# Design review of a minibinder against Digenea myoglobin 1

The target was myoglobin 1 from Digenea.

Target sequence: MAPLTQAEVDGVVSELNPFLASDAKKVELGLGAYKALLTAKPEYIQLFSKLHGLTIDNVFQSEGIKYYARTLVEDLVKMLTAAAKDDELQKVLVHSGHQHTTRKVTKQQFLSGEPIFIDFFNKTLSKPENKAAMEKFLKHAFPVIANNI

Starting binder sequence: MTEKQKKQSETIVGIMKKYLKISDAQEQTTRTALEKGAAEGQSAFLVALWKAEDDGLDLAQELLPEAKAAGDTAAAARIEKGQEALHDFVKSL

This is the structural model for those sequences.
């Protein structure tokens, strides 16, 4: 069963649209998410091949983190736009799980990000219904992705 | 393309051909993207190399379960070496 209704998808995406207007805006949103993650878990920097040799003190100015920030947002939007369509969403989430396997991320490392990203989007979105929809979505998505790592 | 960019392009394409057995069409798509990135500048070229790594890793993840299900341990090992080579290449940039 799909985790969101189409109305819920439309609401969340509408509030995210300003961040989707350009690569720079996508980077802005994704950097916020990665700052939340990597400040809480600085040891995770080494899991990212494009961040090799960087530390918490210099990672957020790197070209690598900008690449990851943009792709995070693009992947999130793919997942959200499919979130009312059970079969489509399942395919996207399974594929994401396989991508984390190739980067040698463990299930536990991945799942530790769930509460961090829920908190980040709760602070980033303004409308209570969109905060609730995003949280519901992330609580569905993280276990499915993790089960395919 | 600079000589360094040509070498980096040949290295990543070589990894994908040797370990992942990409088709001629896949190879040409990758080379075209690298040439386009190089024409736009060093930053765009770096992004094209990172994209090529991601494409290679995605392909490896499609191929690896099939090799394991077939009991083809040589293919599985080859594909895993490809994943490692792609990671090592990007870390070297």
């Amino acid at each position: 069963m799909a985790p969101l209704t189409q109305a819920e998808v439309d609401g969340v995406v509408s509030e995210l649209n300003p961040f989707l207007a350009s690569d720079a805006k996508k980077v802005e949103l994704g950097l916020g998410a990665y700052k939340a993650l990597l400040t809480a878990k600085p040891e995770y920097i080494q899991l990212f091949s494009k961040l090799h040799g960087l530390t918490i003190d210099n990672v957020f100015q790197s070209e690598g983190i900008k690449y990851y920030a943009r792709t995070l947002v693009e992947d999130l939007v793919k997942m959200l736009t499919a979130a009312a369509k059970d079969d489509e969403l399942q395919k996207v989430l399974v594929h994401s799980g396989h991508q984390h396997t190739t980067r040698k991320v463990t299930k536990q490392q991945f799942l530790s990000g769930e509460p961090i990203f829920i908190d980040f989007f709760n602070k980033t979105l303004s409308k209570p219904e969109n905060k609730a929809a995003m949280e519901k979505f992330l609580k569905h998505a993280f276990p499915v992705i993790a089960n395919n790592i | 393309m600079t000589e360094k960019q040509k070498k980096q392009s040949e290295t990543i394409v070589g990894i994908m051909k040797k370990y992942l057995k990409i088709s001629d069409a896949q190879e040409q798509t990758t080379r075209t993207a690298l040439e386009k990135g190089a024409a736009e500048g060093q930053s765009a070229f770096l992004v094209a190399l990172w994209k090529a790594e991601d494409d290679g890793l995605d392909l490896a993840q499609e191929l690896l379960p099939e090799a394991k299900a077939a009991g083809d341990t040589a293919a599985a090992a080859r594909i895993e070496k490809g994943q490692e080579a792609l990671h090592d290449f990007v870390k070297s940039l």

Every structure and binding effect described here was predicted by computer, and none was measured.

1. D54L replaced an aspartate in binder helix 3 that formed salt bridges with target K50 and R103 and lay against target Y67, hydrogen-bonding to it. In summary, the prediction was a large setback from the starting design. The candidate could not be placed reliably on the target, probably because leucine offered neither charge nor hydrogen bonding to this basic patch.

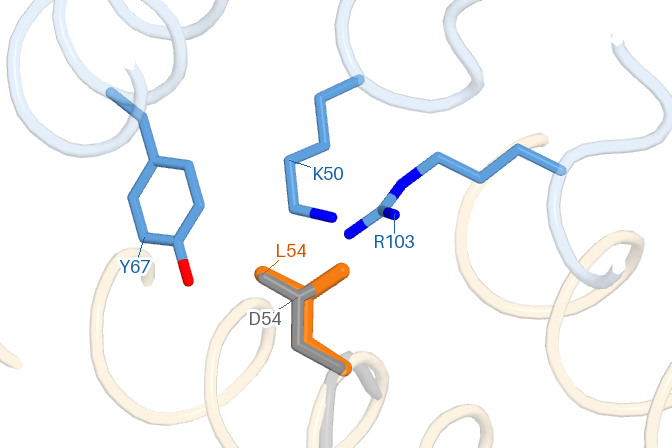
D54L overlaid on the earlier pose near target K50, Y67 and R103, with the old side chain gray, the new one orange and target residues blue. Dashes in these pictures mark polar contacts in a single prediction; the text follows the consensus of the predictions, so the two can differ.

2. W50E changed a helix 3 tryptophan that rested against target K50, E63, G64 and Y67. Compared with the current lead, it produced far looser predicted binding, and no dependable bound arrangement emerged. Glutamate likely could not cover the same surface as the broad ring, and target E63 may have repelled it.

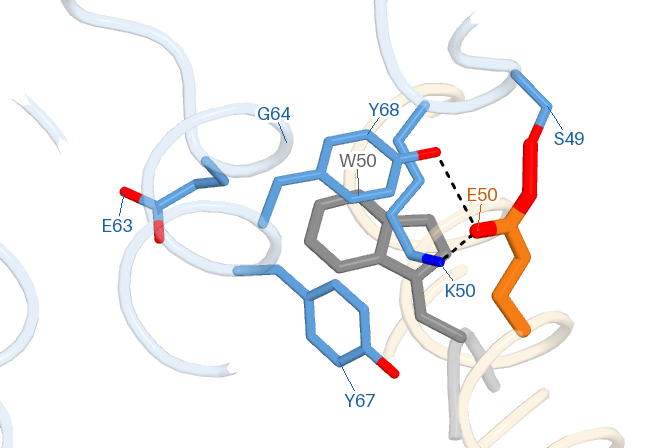
W50E with target S49, K50, E63, G64, Y67 and Y68.

3. K51L altered a helix 3 lysine that only grazed target Y67. The modeled complex suggested that this greatly loosened binding versus the current lead. Leucine grazed Y67 just as lysine had, so the contacts did not explain the loss.

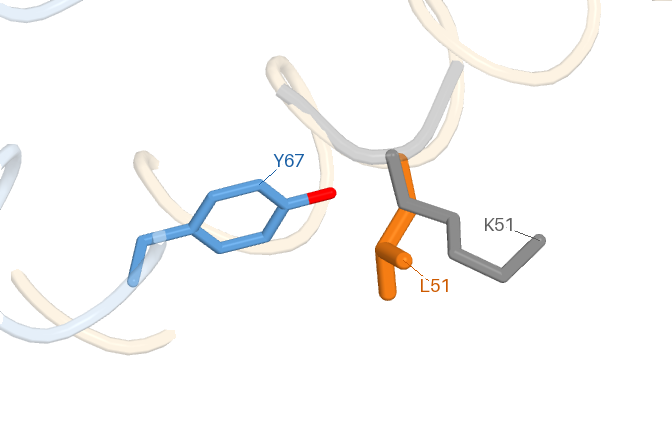
K51L beside target Y67.

4. D54Y put an aromatic ring in place of the aspartate that engaged target K50, Y67 and R103. This binder was predicted to underperform the current lead by a wide margin, and its position on the target was uncertain. Tyrosine could still donate or accept a hydrogen bond, which suggested that the site needed negative charge, compactness or both.

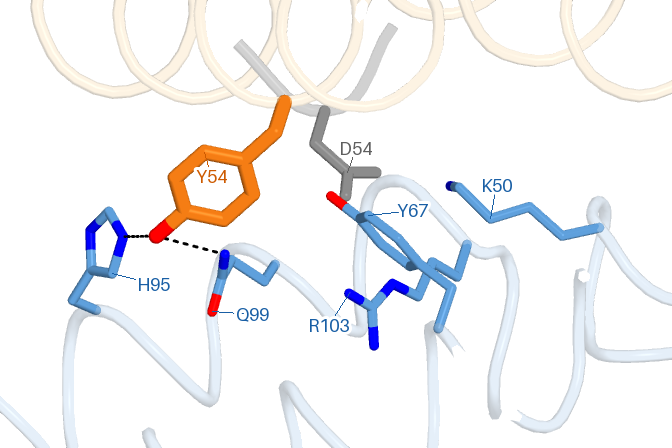
D54Y with target K50, Y67, H95, Q99 and R103.

5. D54P exchanged the same aspartate, the partner of target K50, Y67 and R103, for proline. Predicted affinity was sharply diminished versus the current lead, and modeling yielded no trustworthy complex. Proline removed the charge and may also have distorted helix 3.

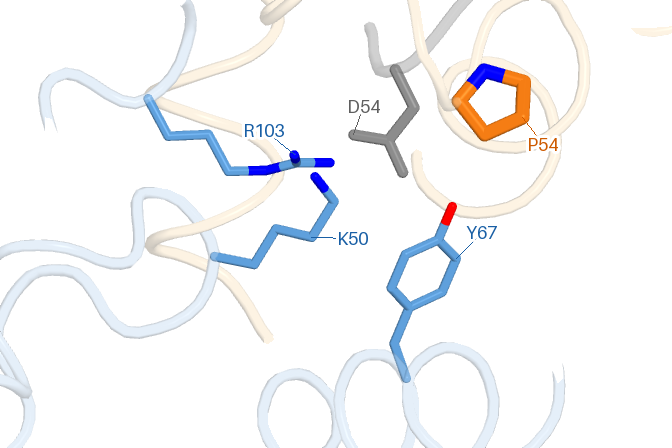
D54P overlaid on the earlier pose near target K50, Y67 and R103.

6. D58L+K91S changed a helix 3 aspartate that hydrogen-bonded to target Q99 and a helix 4 lysine that lay against target loop residues S49 and H52. The pair amounted to a predicted setback. L58 only brushed target H95 and Q99, while S91 kept H52 but lost S49. Binder D54 lost its salt bridge to target R103, and binder H87 traded its hydrogen bond to the target T102 backbone for contact with S49. Either change could have been responsible.

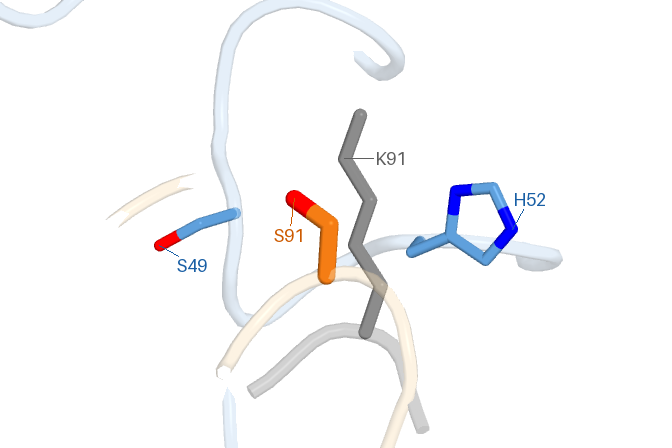
K91S beside target S49 and H52.

7. K91M replaced only the lysine lying against target S49 and H52. It produced tighter predicted binding than the current lead and was carried forward. Methionine kept those contacts, perhaps suiting the loop because it offered similar reach without a charge. The gain came despite the loss of polar links from binder E53 to target S49, binder D54 to target R103, and binder H87 to the target T102 backbone.

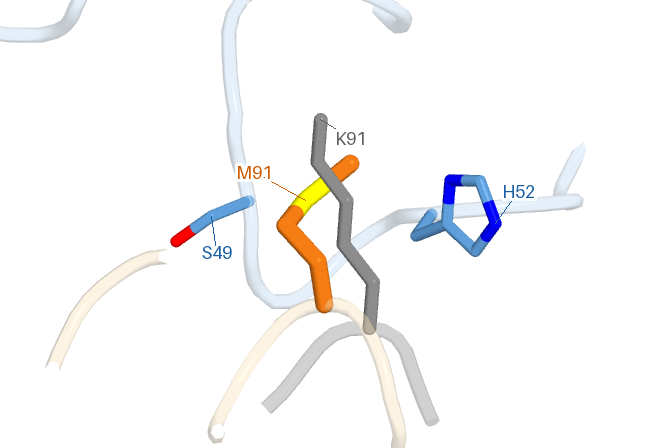
K91M beside target S49 and H52.

8. E53Q neutralized a helix 3 glutamate that formed a salt bridge with target K50. Modeling indicated much looser binding than with the current lead. Glutamine still reached K50 through a hydrogen bond, which in this setting was apparently a poor substitute for the charge pair.

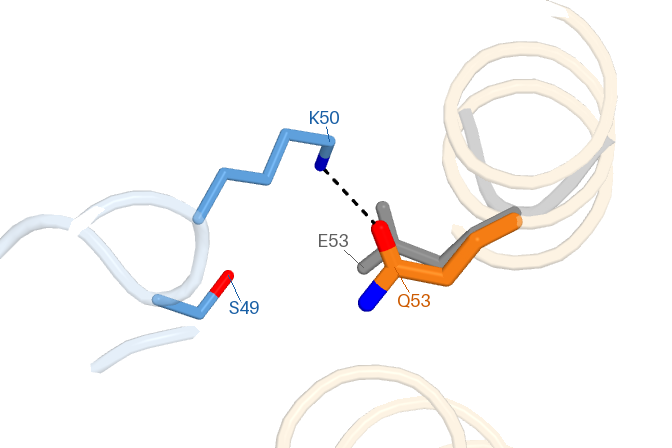
E53Q beside target S49 and K50.

9. D58P+E84N replaced the aspartate hydrogen-bonded to target Q99 and a helix 4 glutamate in faint contact with target R103. The candidate was predicted to fall far short of the current lead. P58 leaned on target H95, N84 had no lasting target contact, and binder L57 gained contact with target T102. A proline within helix 3 was a plausible cause, but its effect could not be separated from the loss of the acidic groups.

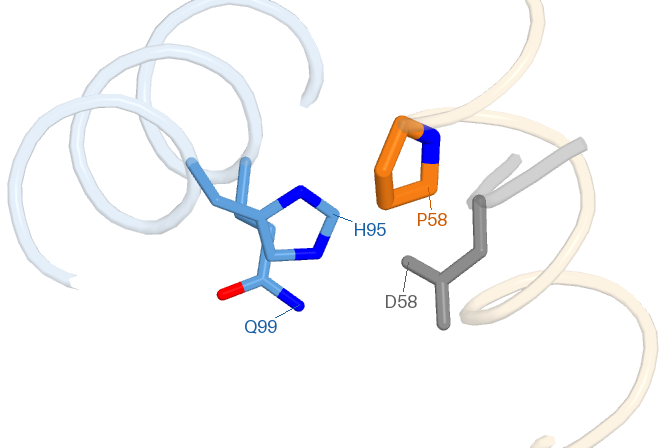
D58P beside target H95 and Q99.

10. V90M lengthened a helix 4 side chain that sat against target S49. Computed affinity dropped steeply from that of the current lead. Methionine still touched S49, but neighboring binder M91 no longer did, suggesting crowding at the loop.

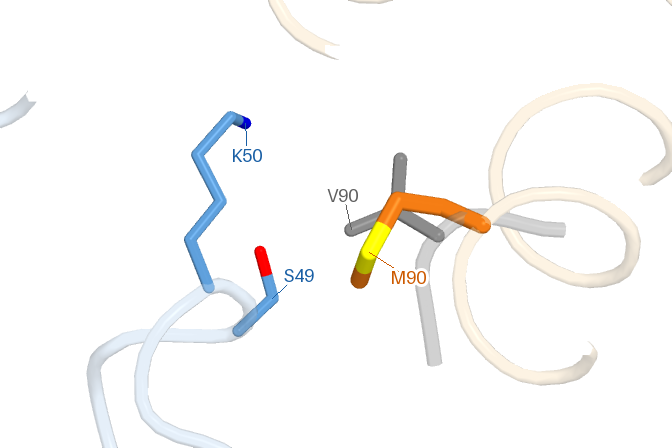
V90M beside target S49 and K50.

11. V90D put an acid in place of that valine next to target S49. The predicted result was a setback against the current lead, even though aspartate hydrogen-bonded to S49 and formed a salt bridge with target K50. These bonds may not have repaid the cost of stripping water from a charge where a compact nonpolar group had fitted.

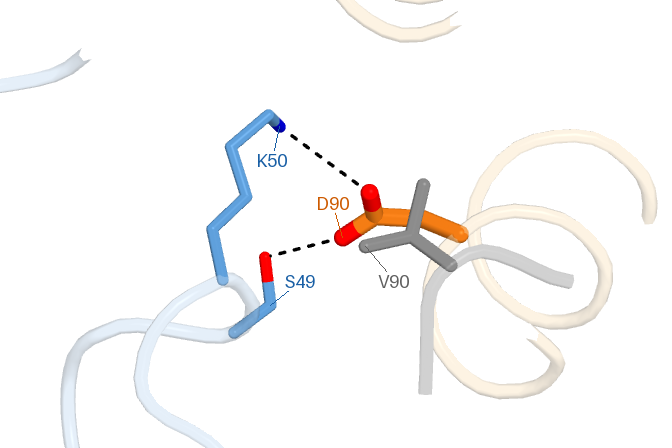
V90D beside target S49 and K50.

12. D58H+H87F changed the aspartate bonded to target Q99 and a helix 4 histidine that, in the current lead, just skimmed target S49 and R103. Together they produced looser predicted binding. H58 rested on Q99 without the hydrogen bond, and F87 settled against S49. Packing may have been an inadequate replacement for polar chemistry, though neither change was tested alone.

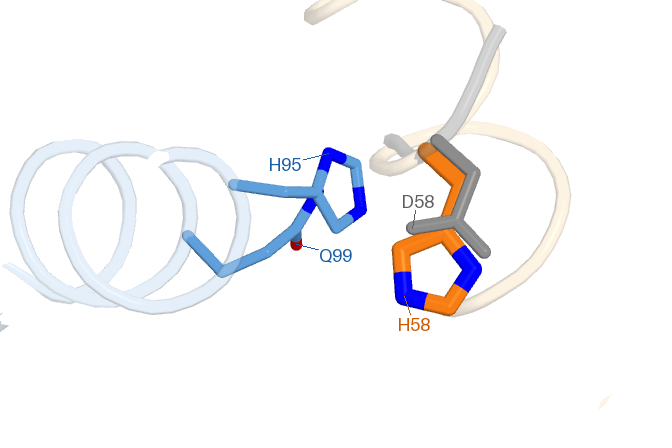
D58H beside target H95 and Q99.

13. Q61A shortened a helix 3 glutamine that lay against target H98 and hydrogen-bonded to its backbone. The modeled complex suggested tighter binding, and this candidate became the current lead. Alanine fitted against target H98 and Q99, while binder P65 gained contact with H98 and binder Q83 with target T102. Removing the polar amide may have let the binder sit more comfortably along this target helix.

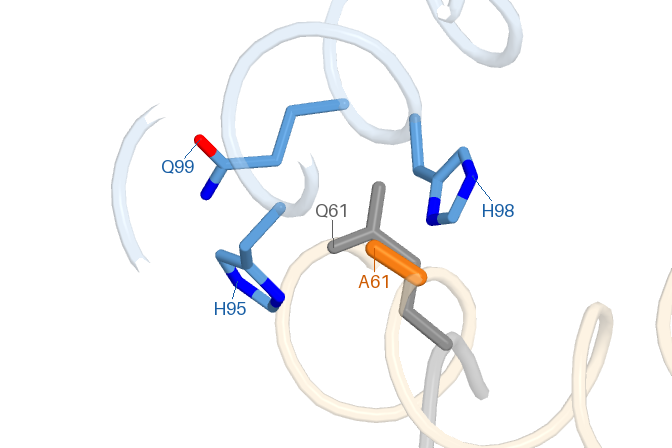
Q61A with target H95, H98 and Q99.

14. D24E lengthened an acidic residue in binder helix 2 that had no persistent contact with the target. This binder was predicted to roughly match the current lead and was not adopted. Glutamate also stayed off the interface and kept the charge, which probably explained the lack of effect.

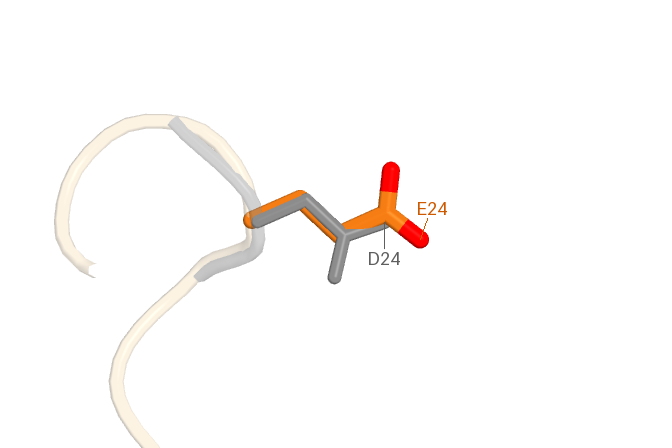
D24E, with no target residue near enough to be drawn.

15. A61L enlarged the alanine nestled against target H98 and Q99. Predicted affinity was essentially retained, and the current lead kept alanine. Leucine additionally reached target T102, but binder P65 lost target H98 and binder Q83 lost T102. The gains and losses may have canceled, with nonpolar character mattering more here than size.

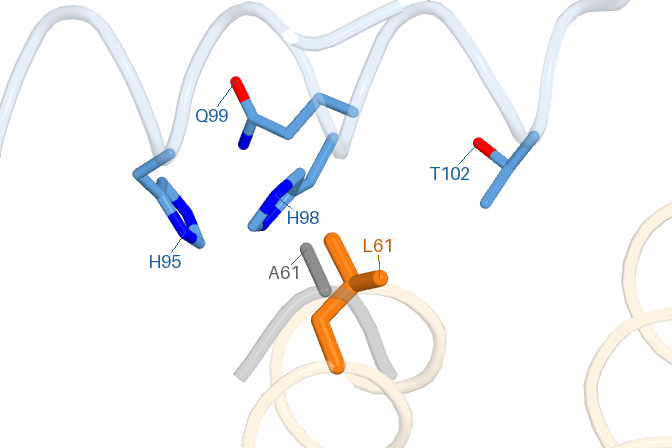
A61L with target H95, H98, Q99 and T102.

16. E53Q+Q83V changed the glutamate paired with target K50 and a helix 4 glutamine that touched target T102. The prediction was an improvement over the current lead, and both changes were carried forward. Q53 hydrogen-bonded to target S49 and K50, and V83 stayed against T102. Binder L57 gained a backbone hydrogen bond to T102 and contact with target R103, while binder D58 drew against target Q99. E53Q alone had fared badly, so valine may have compensated by suiting the threonine methyl group. However, Q83V was never tested alone, and Q61A had entered in the meantime.

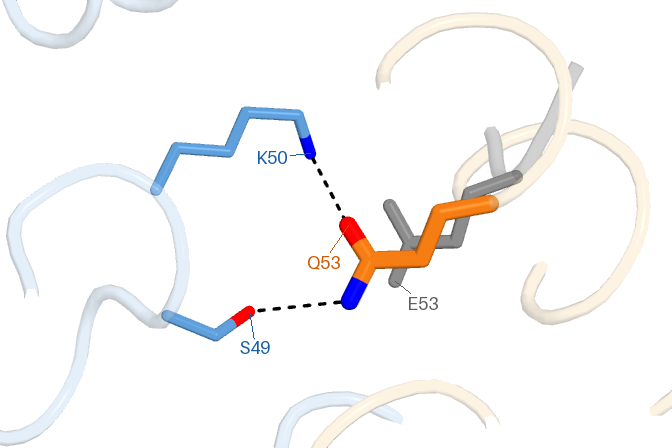
E53Q, from the paired change, beside target S49 and K50.

17. V47A trimmed a helix 3 valine that leaned on target Y67. It produced predicted binding about equivalent to that of the current lead, which kept valine. Alanine scarcely reached Y67, suggesting that this contact contributed little.

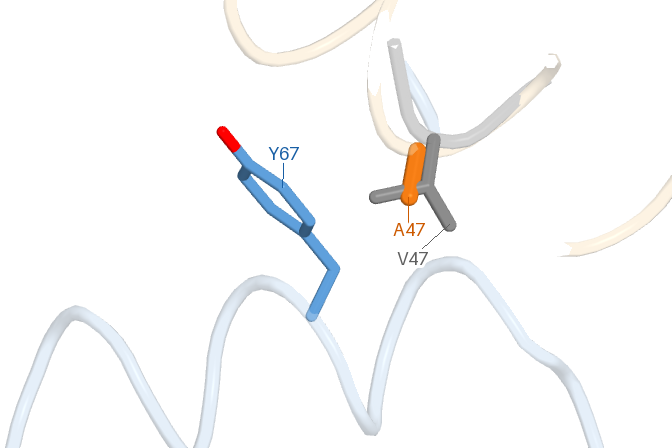
V47A beside target Y67.

18. D54I put a branched nonpolar residue in place of the aspartate that, in the current lead, bridged target K50 and R103 and hydrogen-bonded to target Y67. Modeling pointed to greatly loosened binding and gave no reliable placement. As with leucine, tyrosine and proline, the missing carboxylate was the likely cause.

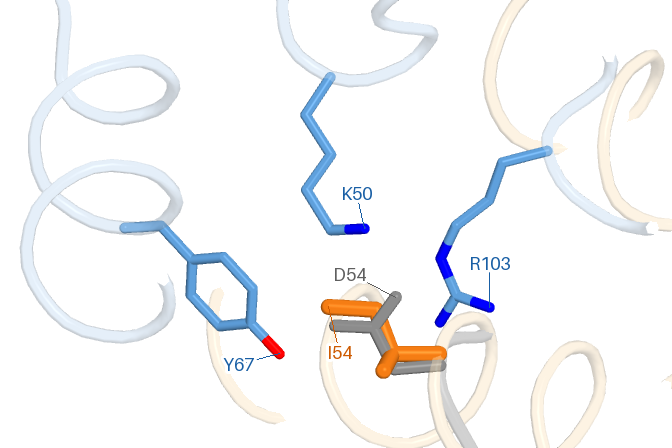
D54I overlaid on the earlier pose near target K50, Y67 and R103.

The best design overall was candidate 16, carrying E53Q+Q61A+Q83V+K91M. It was predicted to bind far better than the starting design, and its interface was modeled with confidence.

Final binder sequence: MTEKQKKQSETIVGIMKKYLKISDAQEQTTRTALEKGAAEGQSAFLVALWKAQDDGLDLAAELLPEAKAAGDTAAAARIEKGVEALHDFVMSL

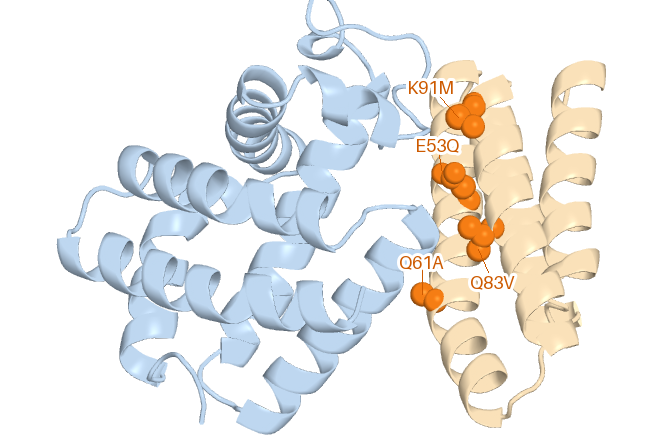
The whole final complex, with the target pale blue, the binder pale orange and side chains that differ from the start as orange spheres.

Above all, the predictions favored keeping D54 and W50 on binder helix 3. The small acid at 54 met target K50, R103 and Y67, while the broad aromatic at 50 covered target K50, E63, G64 and Y67. They also favored keeping binder K51, for reasons the contacts did not reveal. Binder D58, which finally engaged target Q99 and R103, seemed worth retaining, although it was only ever changed alongside another residue.

Around that core, the predictions favored nonpolar binder side chains: alanine or leucine at 61 against target H98 and Q99, a compact valine at 90 against target S49 and K50, and methionine at 91 against target S49 and H52. Binder position 53 supplied a polar partner for target K50, with glutamine favored only in the design that also held A61 and had V83 against target T102.

The changes to avoid, by these predictions, were removing the acid at binder position 54, putting an acid at 50 or 90, lengthening 90, neutralizing 53 on its own and, probably, placing proline in helix 3. A new hydrogen bond or salt bridge did not by itself ensure better predicted binding.